Designing a minibinder against a DUF3277 domain-containing protein

The target was a DUF3277 domain-containing protein from Bacillales.

Target sequence: MFHTYDASNVSVTINDVILTGFSEDMLEYEKDEDSWTTKVGSQGDVVRSKINNSLATLTVTLLATSPQVPMLEALAQSGEDAKVFVSVSGPVNETITADQAFVKKPATRTYNNEVADRVYELQLVNPTLTSSL

Starting binder sequence: SDDDEIFREIEETLKRLAERGKKQLEEAVEEVEEESPREAREIYRDYARAIRNLLRNIRNFMRSFPTDEKEEADEVFSELLEEVEREEREVQ

Structure prediction before any mutation:
Amino acid sequence: MFHTYDASNVSVTINDVILTGFSEDMLEYEKDEDSWTTKVGSQGDVVRSKINNSLATLTVTLLATSPQVPMLEALAQSGEDAKVFVSVSGPVNETITADQAFVKKPATRTYNNEVADRVYELQLVNPTLTSSL
Amino acid sequence: SDDDEIFREIEETLKRLAERGKKQLEEAVEEVEEESPREAREIYRDYARAIRNLLRNIRNFMRSFPTDEKEEADEVFSELLEEVEREEREVQ
């Protein structure tokens, strides 16, 4: 029996609306800041302080034909808060939850012979990432 | 404990998402069914697959927790998965 991670094992909901029509680059999650900062005192002492900044960016890449593109565009224009839930199955099972998030800007449009994907960056406020084996 | 709190939050999310996901699927199919039966079937399959993936991911995550409440959550997941699979077969 083999366990293989692939993109179909990722699900995303925004305001409880499930996303479909993901592109190959699906999803990326990254904290905006380091978790710790370092300061050097006047006598050479090193102090490490925890940064309590709980901001992260979730990048969602959809095919331009995704039925959820209009919703994401509307959220980008309105600036209204949204709720995000992400779940991933793989060698490590994970969830990412945020009760407050917003779409930073509308997706870039490129008009050429190919249909460009729609990329949305969501600012997550106080997200919780949980991993379980 | 922290594990119990996380489990409860995910279980609450499951119940909310299951109800909303069924509504989302019904609305998507209803919107196009009379105009384009072929397009409606494709939309239904895409949503059903996404809902099935969501439920599977949540189930897998919750099974990783050391809690006695796993059996109750598994029953909810099983009922939802059967419902989605049943509806998917009817569209096919």

All structures and binding effects described here came from computational prediction, not from measurement.

The first variant carried E39R, in helix 2 of the binder, where the glutamate had no lasting contact with the target. Predicted binding was essentially unchanged, and the starting design was kept. The arginine found no partner either, which probably explains why reversing the charge mattered so little.

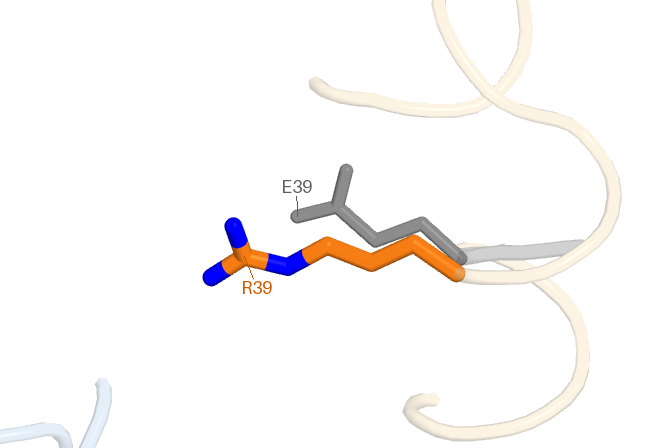
E39R with the old side chain in gray and the new one in orange; target residues, blue in these close-ups, are too distant to appear here. Each close-up shows one of several predicted models, with close polar atoms joined by dashes; the discussion ignores those that don't recur across predictions.

The second variant combined N57K and F61Y in helix 2. N57 had hydrogen-bonded to the target's S89 and the backbone of N9 and S87, while F61 lay against the target's N93, E94, T95, T130 and S132. The pair was predicted to be severely damaging. No reliable bound arrangement emerged. A long, charged lysine may not fit the asparagine's site, or the added hydroxyl may crowd the ring's, but the two effects could not be separated.

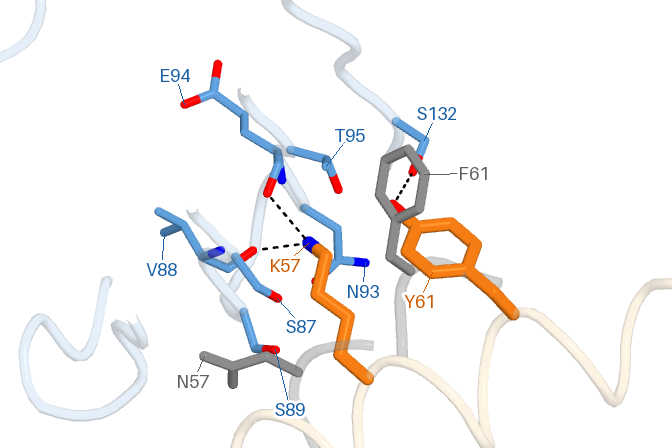
N57K and F61Y with target residues S87, V88, S89, N93, E94, T95 and S132.

L17A shortened a helix 1 leucine that had rested on the target's T13, D16 and F85. Predicted binding was improved, and this became the best design so far. The alanine touched only D16, but the binder's N57 gained a hydrogen bond to target S87, and its F61 gained contacts with target S131 and S132. Removing bulk may have let the helices settle differently, at the cost of some contacts around the target's I18 and Q68.

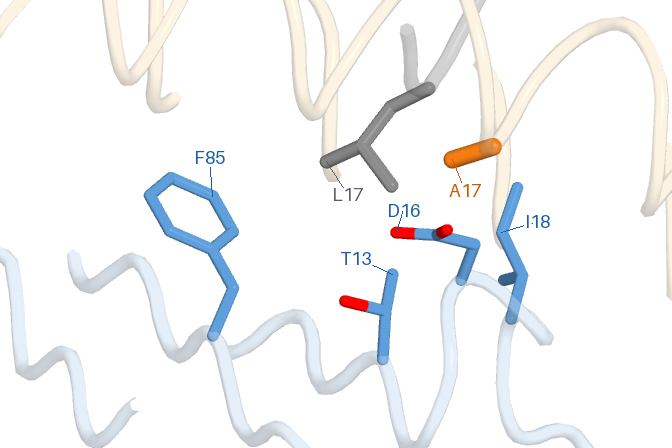
L17A with target residues T13, D16, I18 and F85.

Next came R20K together with R56Q. In helix 1, R20 had lain against the target's D16 and V17; in helix 2, R56 had hydrogen-bonded to the backbone of target S8. This variant was far inferior by the score. The lysine kept the old packing and added a hydrogen bond to the backbone of target N15, whereas the glutamine only grazed target S89. Losing the bond to S8 was a plausible contributor, although neither mutation was tested alone.

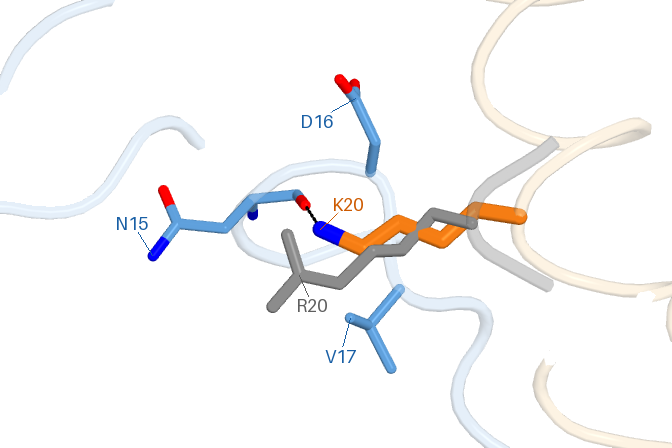
R20K with target residues N15, D16 and V17.

A17I put a branched side chain in place of the alanine, whose only partner was target D16. It was predicted to destabilize the complex. The isoleucine reached target F85 as well as D16, but the binder's I10 and T13 came away from F85, and its Y47 left target I18. In these surroundings, the extra bulk seemed to displace other packing.

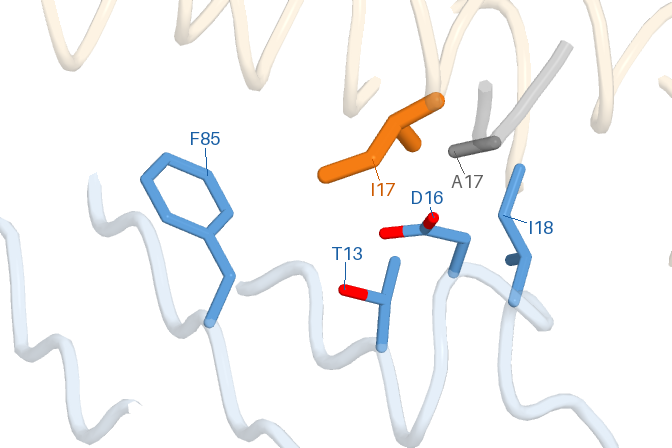
A17I with target residues T13, D16, I18 and F85.

In helix 2, I58L exchanged an isoleucine that sat against target F85 for its isomer. Predicted binding was reduced. The leucine still touched F85, but the binder's I10 lost that ring, R16 stopped packing on target D16, and Y47 moved from target I18 to T20. With size and hydrophobicity conserved, the position of the branch was the likely cause.

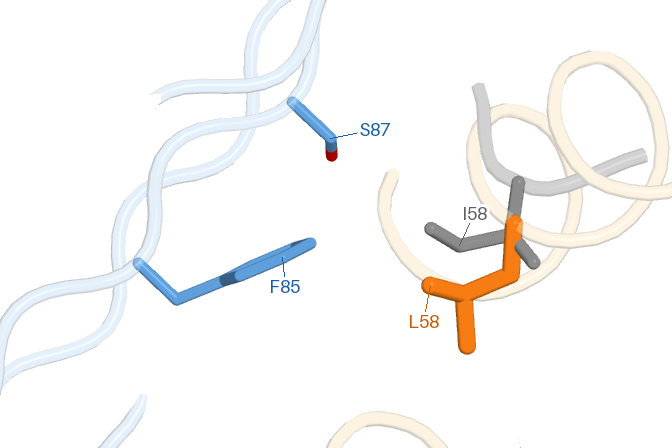
I58L with target residues F85 and S87.

D46N removed the charge from a helix 2 aspartate that only brushed target T20. The mutation was predicted to be tolerated, with no clear gain, and L17A alone remained the best design so far. The asparagine was just as loosely engaged with T20, suggesting that this peripheral position contributed little with either side chain.

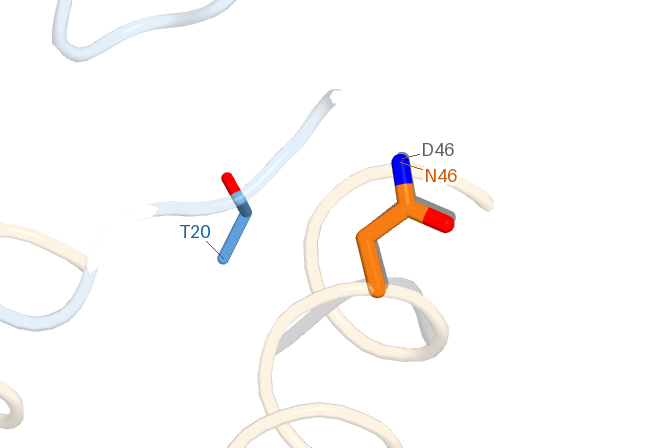
D46N with target residue T20.

The following variant paired A17I with I51A. A17 had touched target D16, and I51, in helix 2, had only marginal contact with target I18. The combination was predicted to be advantageous, and both mutations were carried forward. I17 now packed against the target's T13, D16 and I18, while A51 still just grazed I18. The binder's L54 gained contact with target F85, and R56 a hydrogen bond to target N9.

Since A17I by itself had been unfavorable, trimming position 51 probably made room for the isoleucine to sit differently. I51A was never tried alone, but the comparison showed how one mutation's effect can depend on another.

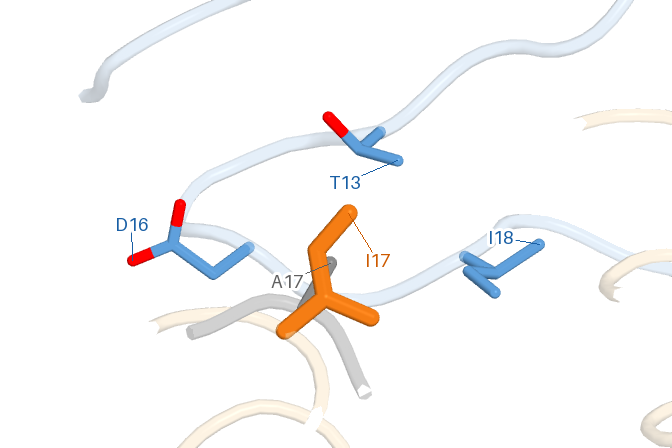
A17I with target residues T13, D16 and I18.

R56P replaced the arginine that hydrogen-bonded to target N9 and the backbone of S8. Predicted binding was sharply reduced. The proline made no persistent target contact, and the neighboring binder residue N57 lost its bond to the N9 backbone. Proline cannot donate the hydrogen bonds that arginine does, and it may also have distorted helix 2.

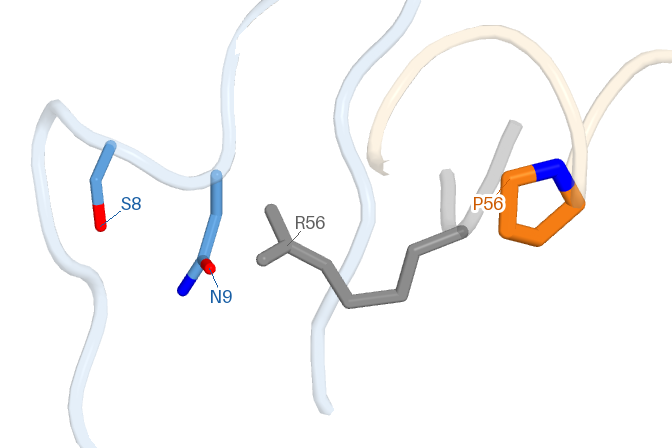
R56P with target residues S8 and N9.

G21S and F61M were then made together. G21, in helix 1, had barely met the target's D16 and V17, while F61 spread across the target's N93, E94, T95, T130 and S132. By the score, the result was inferior to the best design so far. The serine packed on target I18 and hydrogen-bonded to its backbone, but the methionine touched only target F85 and T95. A flexible chain may cover this shallow surface less well than a flat ring, though the serine could also have contributed.

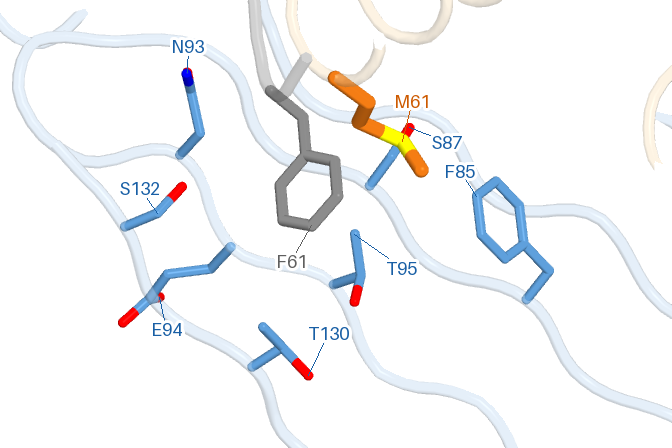
F61M with target residues F85, S87, N93, E94, T95, T130 and S132.

N57Q lengthened the asparagine by one methylene. At this stage N57 hydrogen-bonded to the target's S11 and S89 and the backbone of N9 and S87, and packed on S87 and V88. The change was predicted to be damaging. The glutamine kept most of those bonds but not the one to S89. Nearby, the binder's N60 also lost its bond to S89, and L54 came off target F85. The longer amide probably needed more room than the site offered.

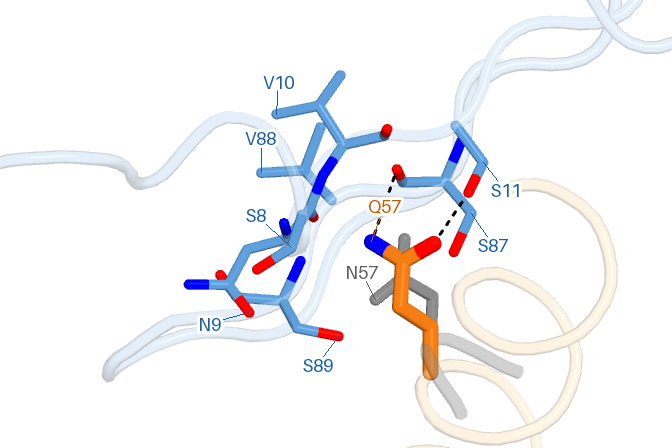
N57Q with target residues S8, N9, V10, S11, S87, V88 and S89.

L54N put a polar amide in place of a helix 2 leucine that packed on the target's S11, I18 and F85 and hydrogen-bonded to S11 through its own backbone. It was predicted to destabilize the complex greatly. The binder could no longer be placed on the target with confidence. Asparagine resembles leucine in shape, but burying it against I18 and F85 would probably strip water from its polar atoms without supplying new partners.

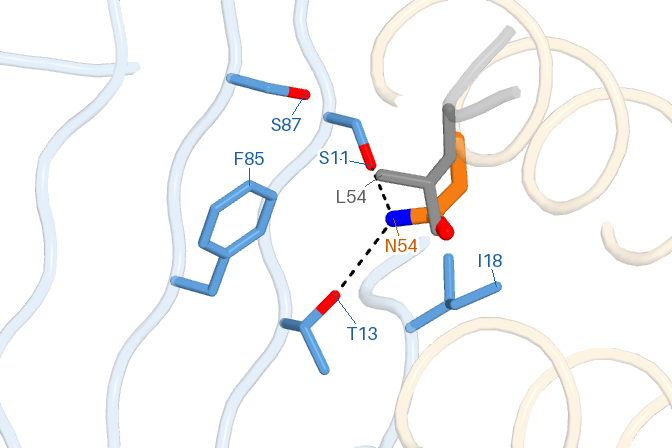
L54N with target residues S11, T13, I18, F85 and S87.

T13I changed the binder's helix 1 threonine, which leaned on target F85. This variant was superior by the score and became the best design so far. The isoleucine packed on the same ring. It kept threonine's branch at the beta carbon while replacing the hydroxyl with hydrocarbon, which likely suited an aromatic neighbor better. The gain came even though the binder's N57 gave up its hydrogen bonds to the backbone of target N9 and S87 and packed on N9 instead.

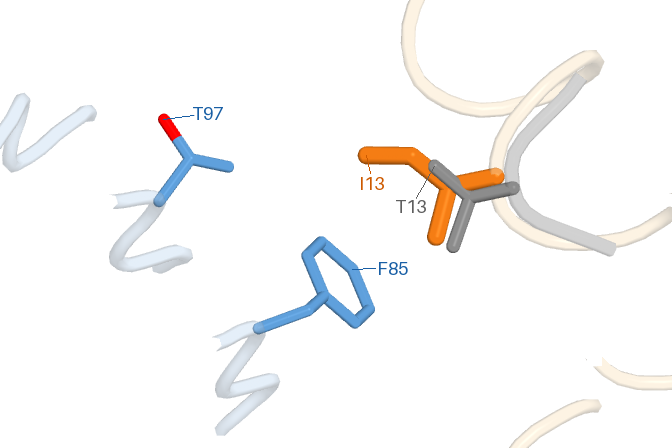
T13I with target residues F85 and T97.

Y47R replaced a helix 2 tyrosine that lay against target I18. The mutation was predicted to be strongly damaging. The arginine left I18 and only skimmed target T20, and the binder's Q24 lost its hydrogen bond to the I18 backbone. A charged, flexible side chain was presumably a poor substitute for an aromatic ring over this hydrophobic residue.

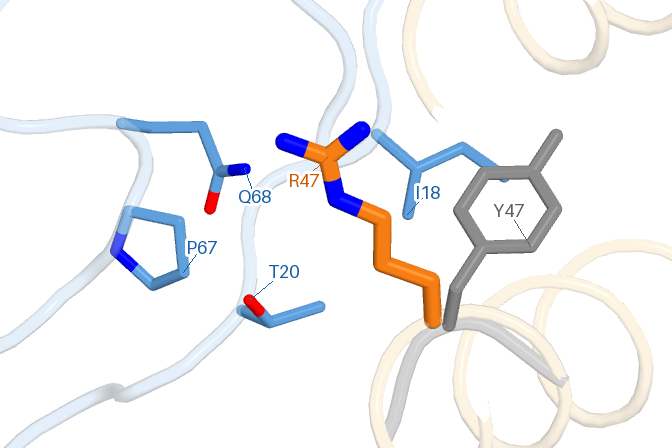
Y47R with target residues I18, T20, P67 and Q68.

A50L and R56F introduced larger hydrophobic surfaces on helix 2. A50 had lightly touched the target's S11, I18, L19 and T20, and R56 had packed on target S8 and hydrogen-bonded to its backbone and to N9. Predicted binding was drastically reduced. The modelling gave no trustworthy complex. Leucine may have been too large for the space at position 50, and phenylalanine could not replace the arginine's hydrogen bonds, so either might have been responsible.

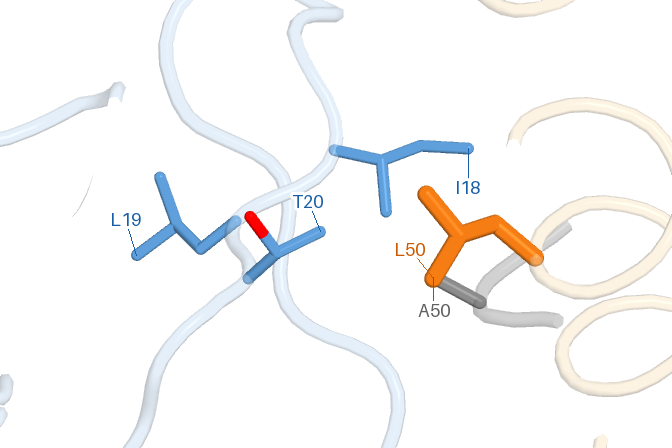
A50L with target residues I18, L19 and T20.

R63F altered the loop after helix 2, where the arginine had only a glancing contact with target N93. The variant was inferior by the score. The phenylalanine found no stable partner on the target. Farther away, the binder's R20 lost contact with target V17, and Q24 lost its bond to the backbone of target I18. The local contacts did not explain this result.

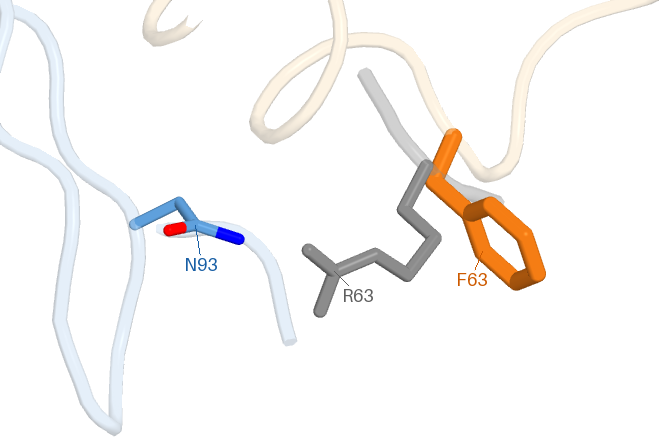
R63F with target residue N93.

I13M exchanged the isoleucine on target F85 for an unbranched side chain. It was predicted to destabilize the complex. The methionine still touched F85, but other helix 1 contacts shifted: I17 left target T13, R20 left target V17, and Q24 turned from the target's I18 toward P67 and Q68. Taken with the threonine result, this suggested that position 13 benefited from being both hydrophobic and compactly branched.

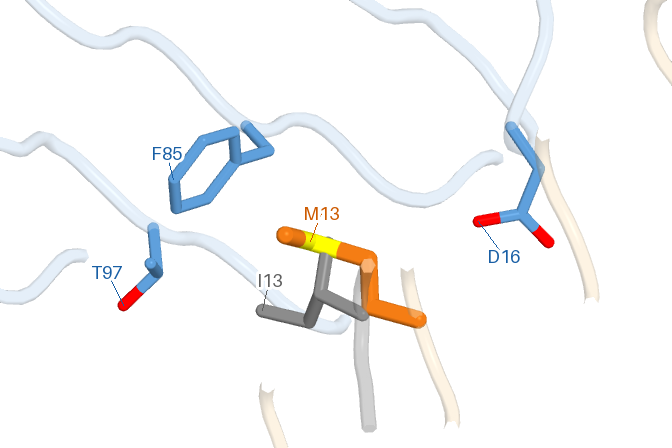
I13M with target residues D16, F85 and T97.

I17G removed the side chain that packed on the target's T13, D16 and I18. A large reduction in binding was predicted. The glycine hardly touched D16, and the binder's I13 and R20 lost their packing on target F85 and D16, respectively. Alanine had served here while I51 was present, but with position 51 already trimmed, glycine probably left a hollow. It may also have loosened the helix.

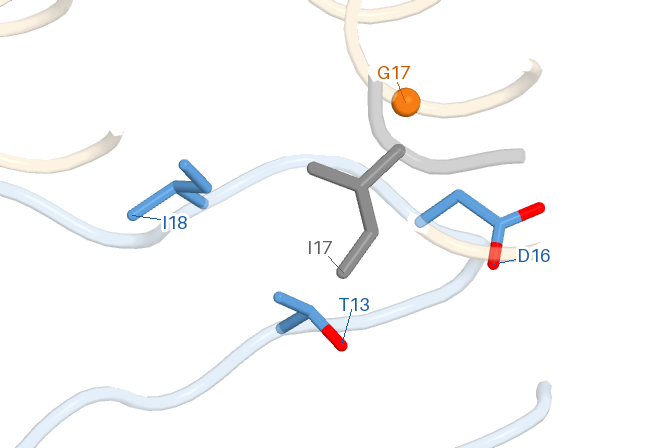
I17G with target residues T13, D16 and I18.

R56M substituted a long, neutral side chain for the arginine that engaged the target's S8 and N9. Predicted binding was reduced. The methionine lost those contacts and only brushed target S89. Like the other replacements tried at position 56, it failed to hydrogen-bond to S8 or N9, which pointed to arginine's polar tip as the useful feature.

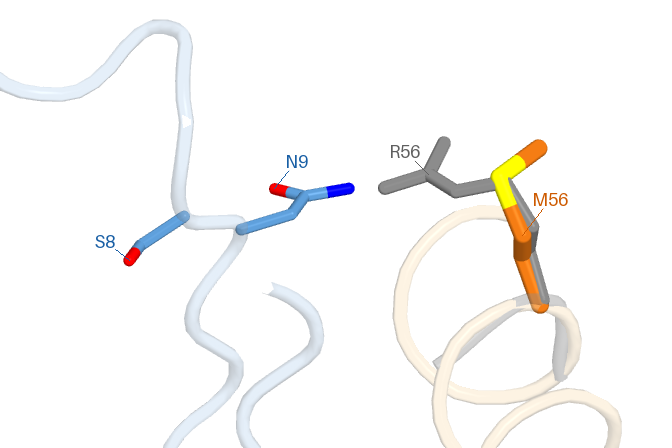
R56M with target residues S8 and N9.

The best design overall was the one reached with T13I, which differed from the start by T13I, L17I and I51A. It was far superior to the starting design by the score, and its interface was predicted with confidence.

Final binder sequence: SDDDEIFREIEEILKRIAERGKKQLEEAVEEVEEESPREAREIYRDYARAARNLLRNIRNFMRSFPTDEKEEADEVFSELLEEVEREEREVQ

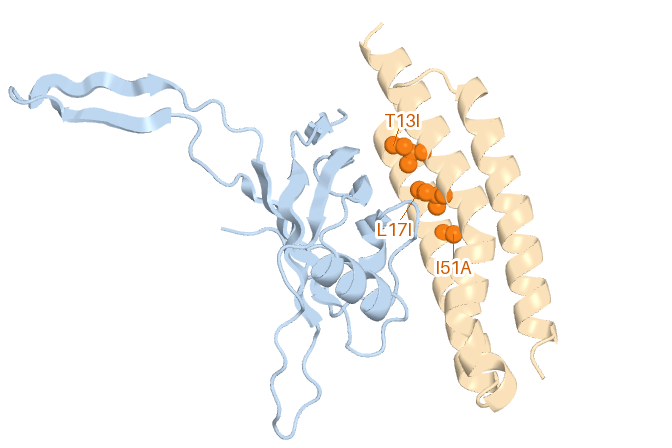
The final complex, with the target in pale blue, the binder in pale orange and the side chains that differ from the start as orange spheres.

For this target, the predictions favored well-fitted hydrophobic packing around its F85 and I18. On the binder, that meant isoleucine at 13 and 58, leucine at 54 and tyrosine at 47. Positions 17 and 51 were best treated as a pair, with isoleucine at 17 favored when 51 was alanine. Beside this patch, the predictions favored arginine at binder position 56 to hydrogen-bond with the target's S8 and N9, and a short asparagine at 57 for its S11 and S89. Phenylalanine at 61 covered the target's N93 to T95 and T130 to S132, although it was only ever changed alongside another mutation.

The predictions argued against the polar or charged replacements tried at binder positions 54 and 47, glycine at 17, longer side chains at 57, and any loss of the arginine at 56. Even conservative hydrophobic swaps at 13 and 58 were unfavorable, as was phenylalanine at 63, while the charge changes at the peripheral positions 39 and 46 made little predicted difference.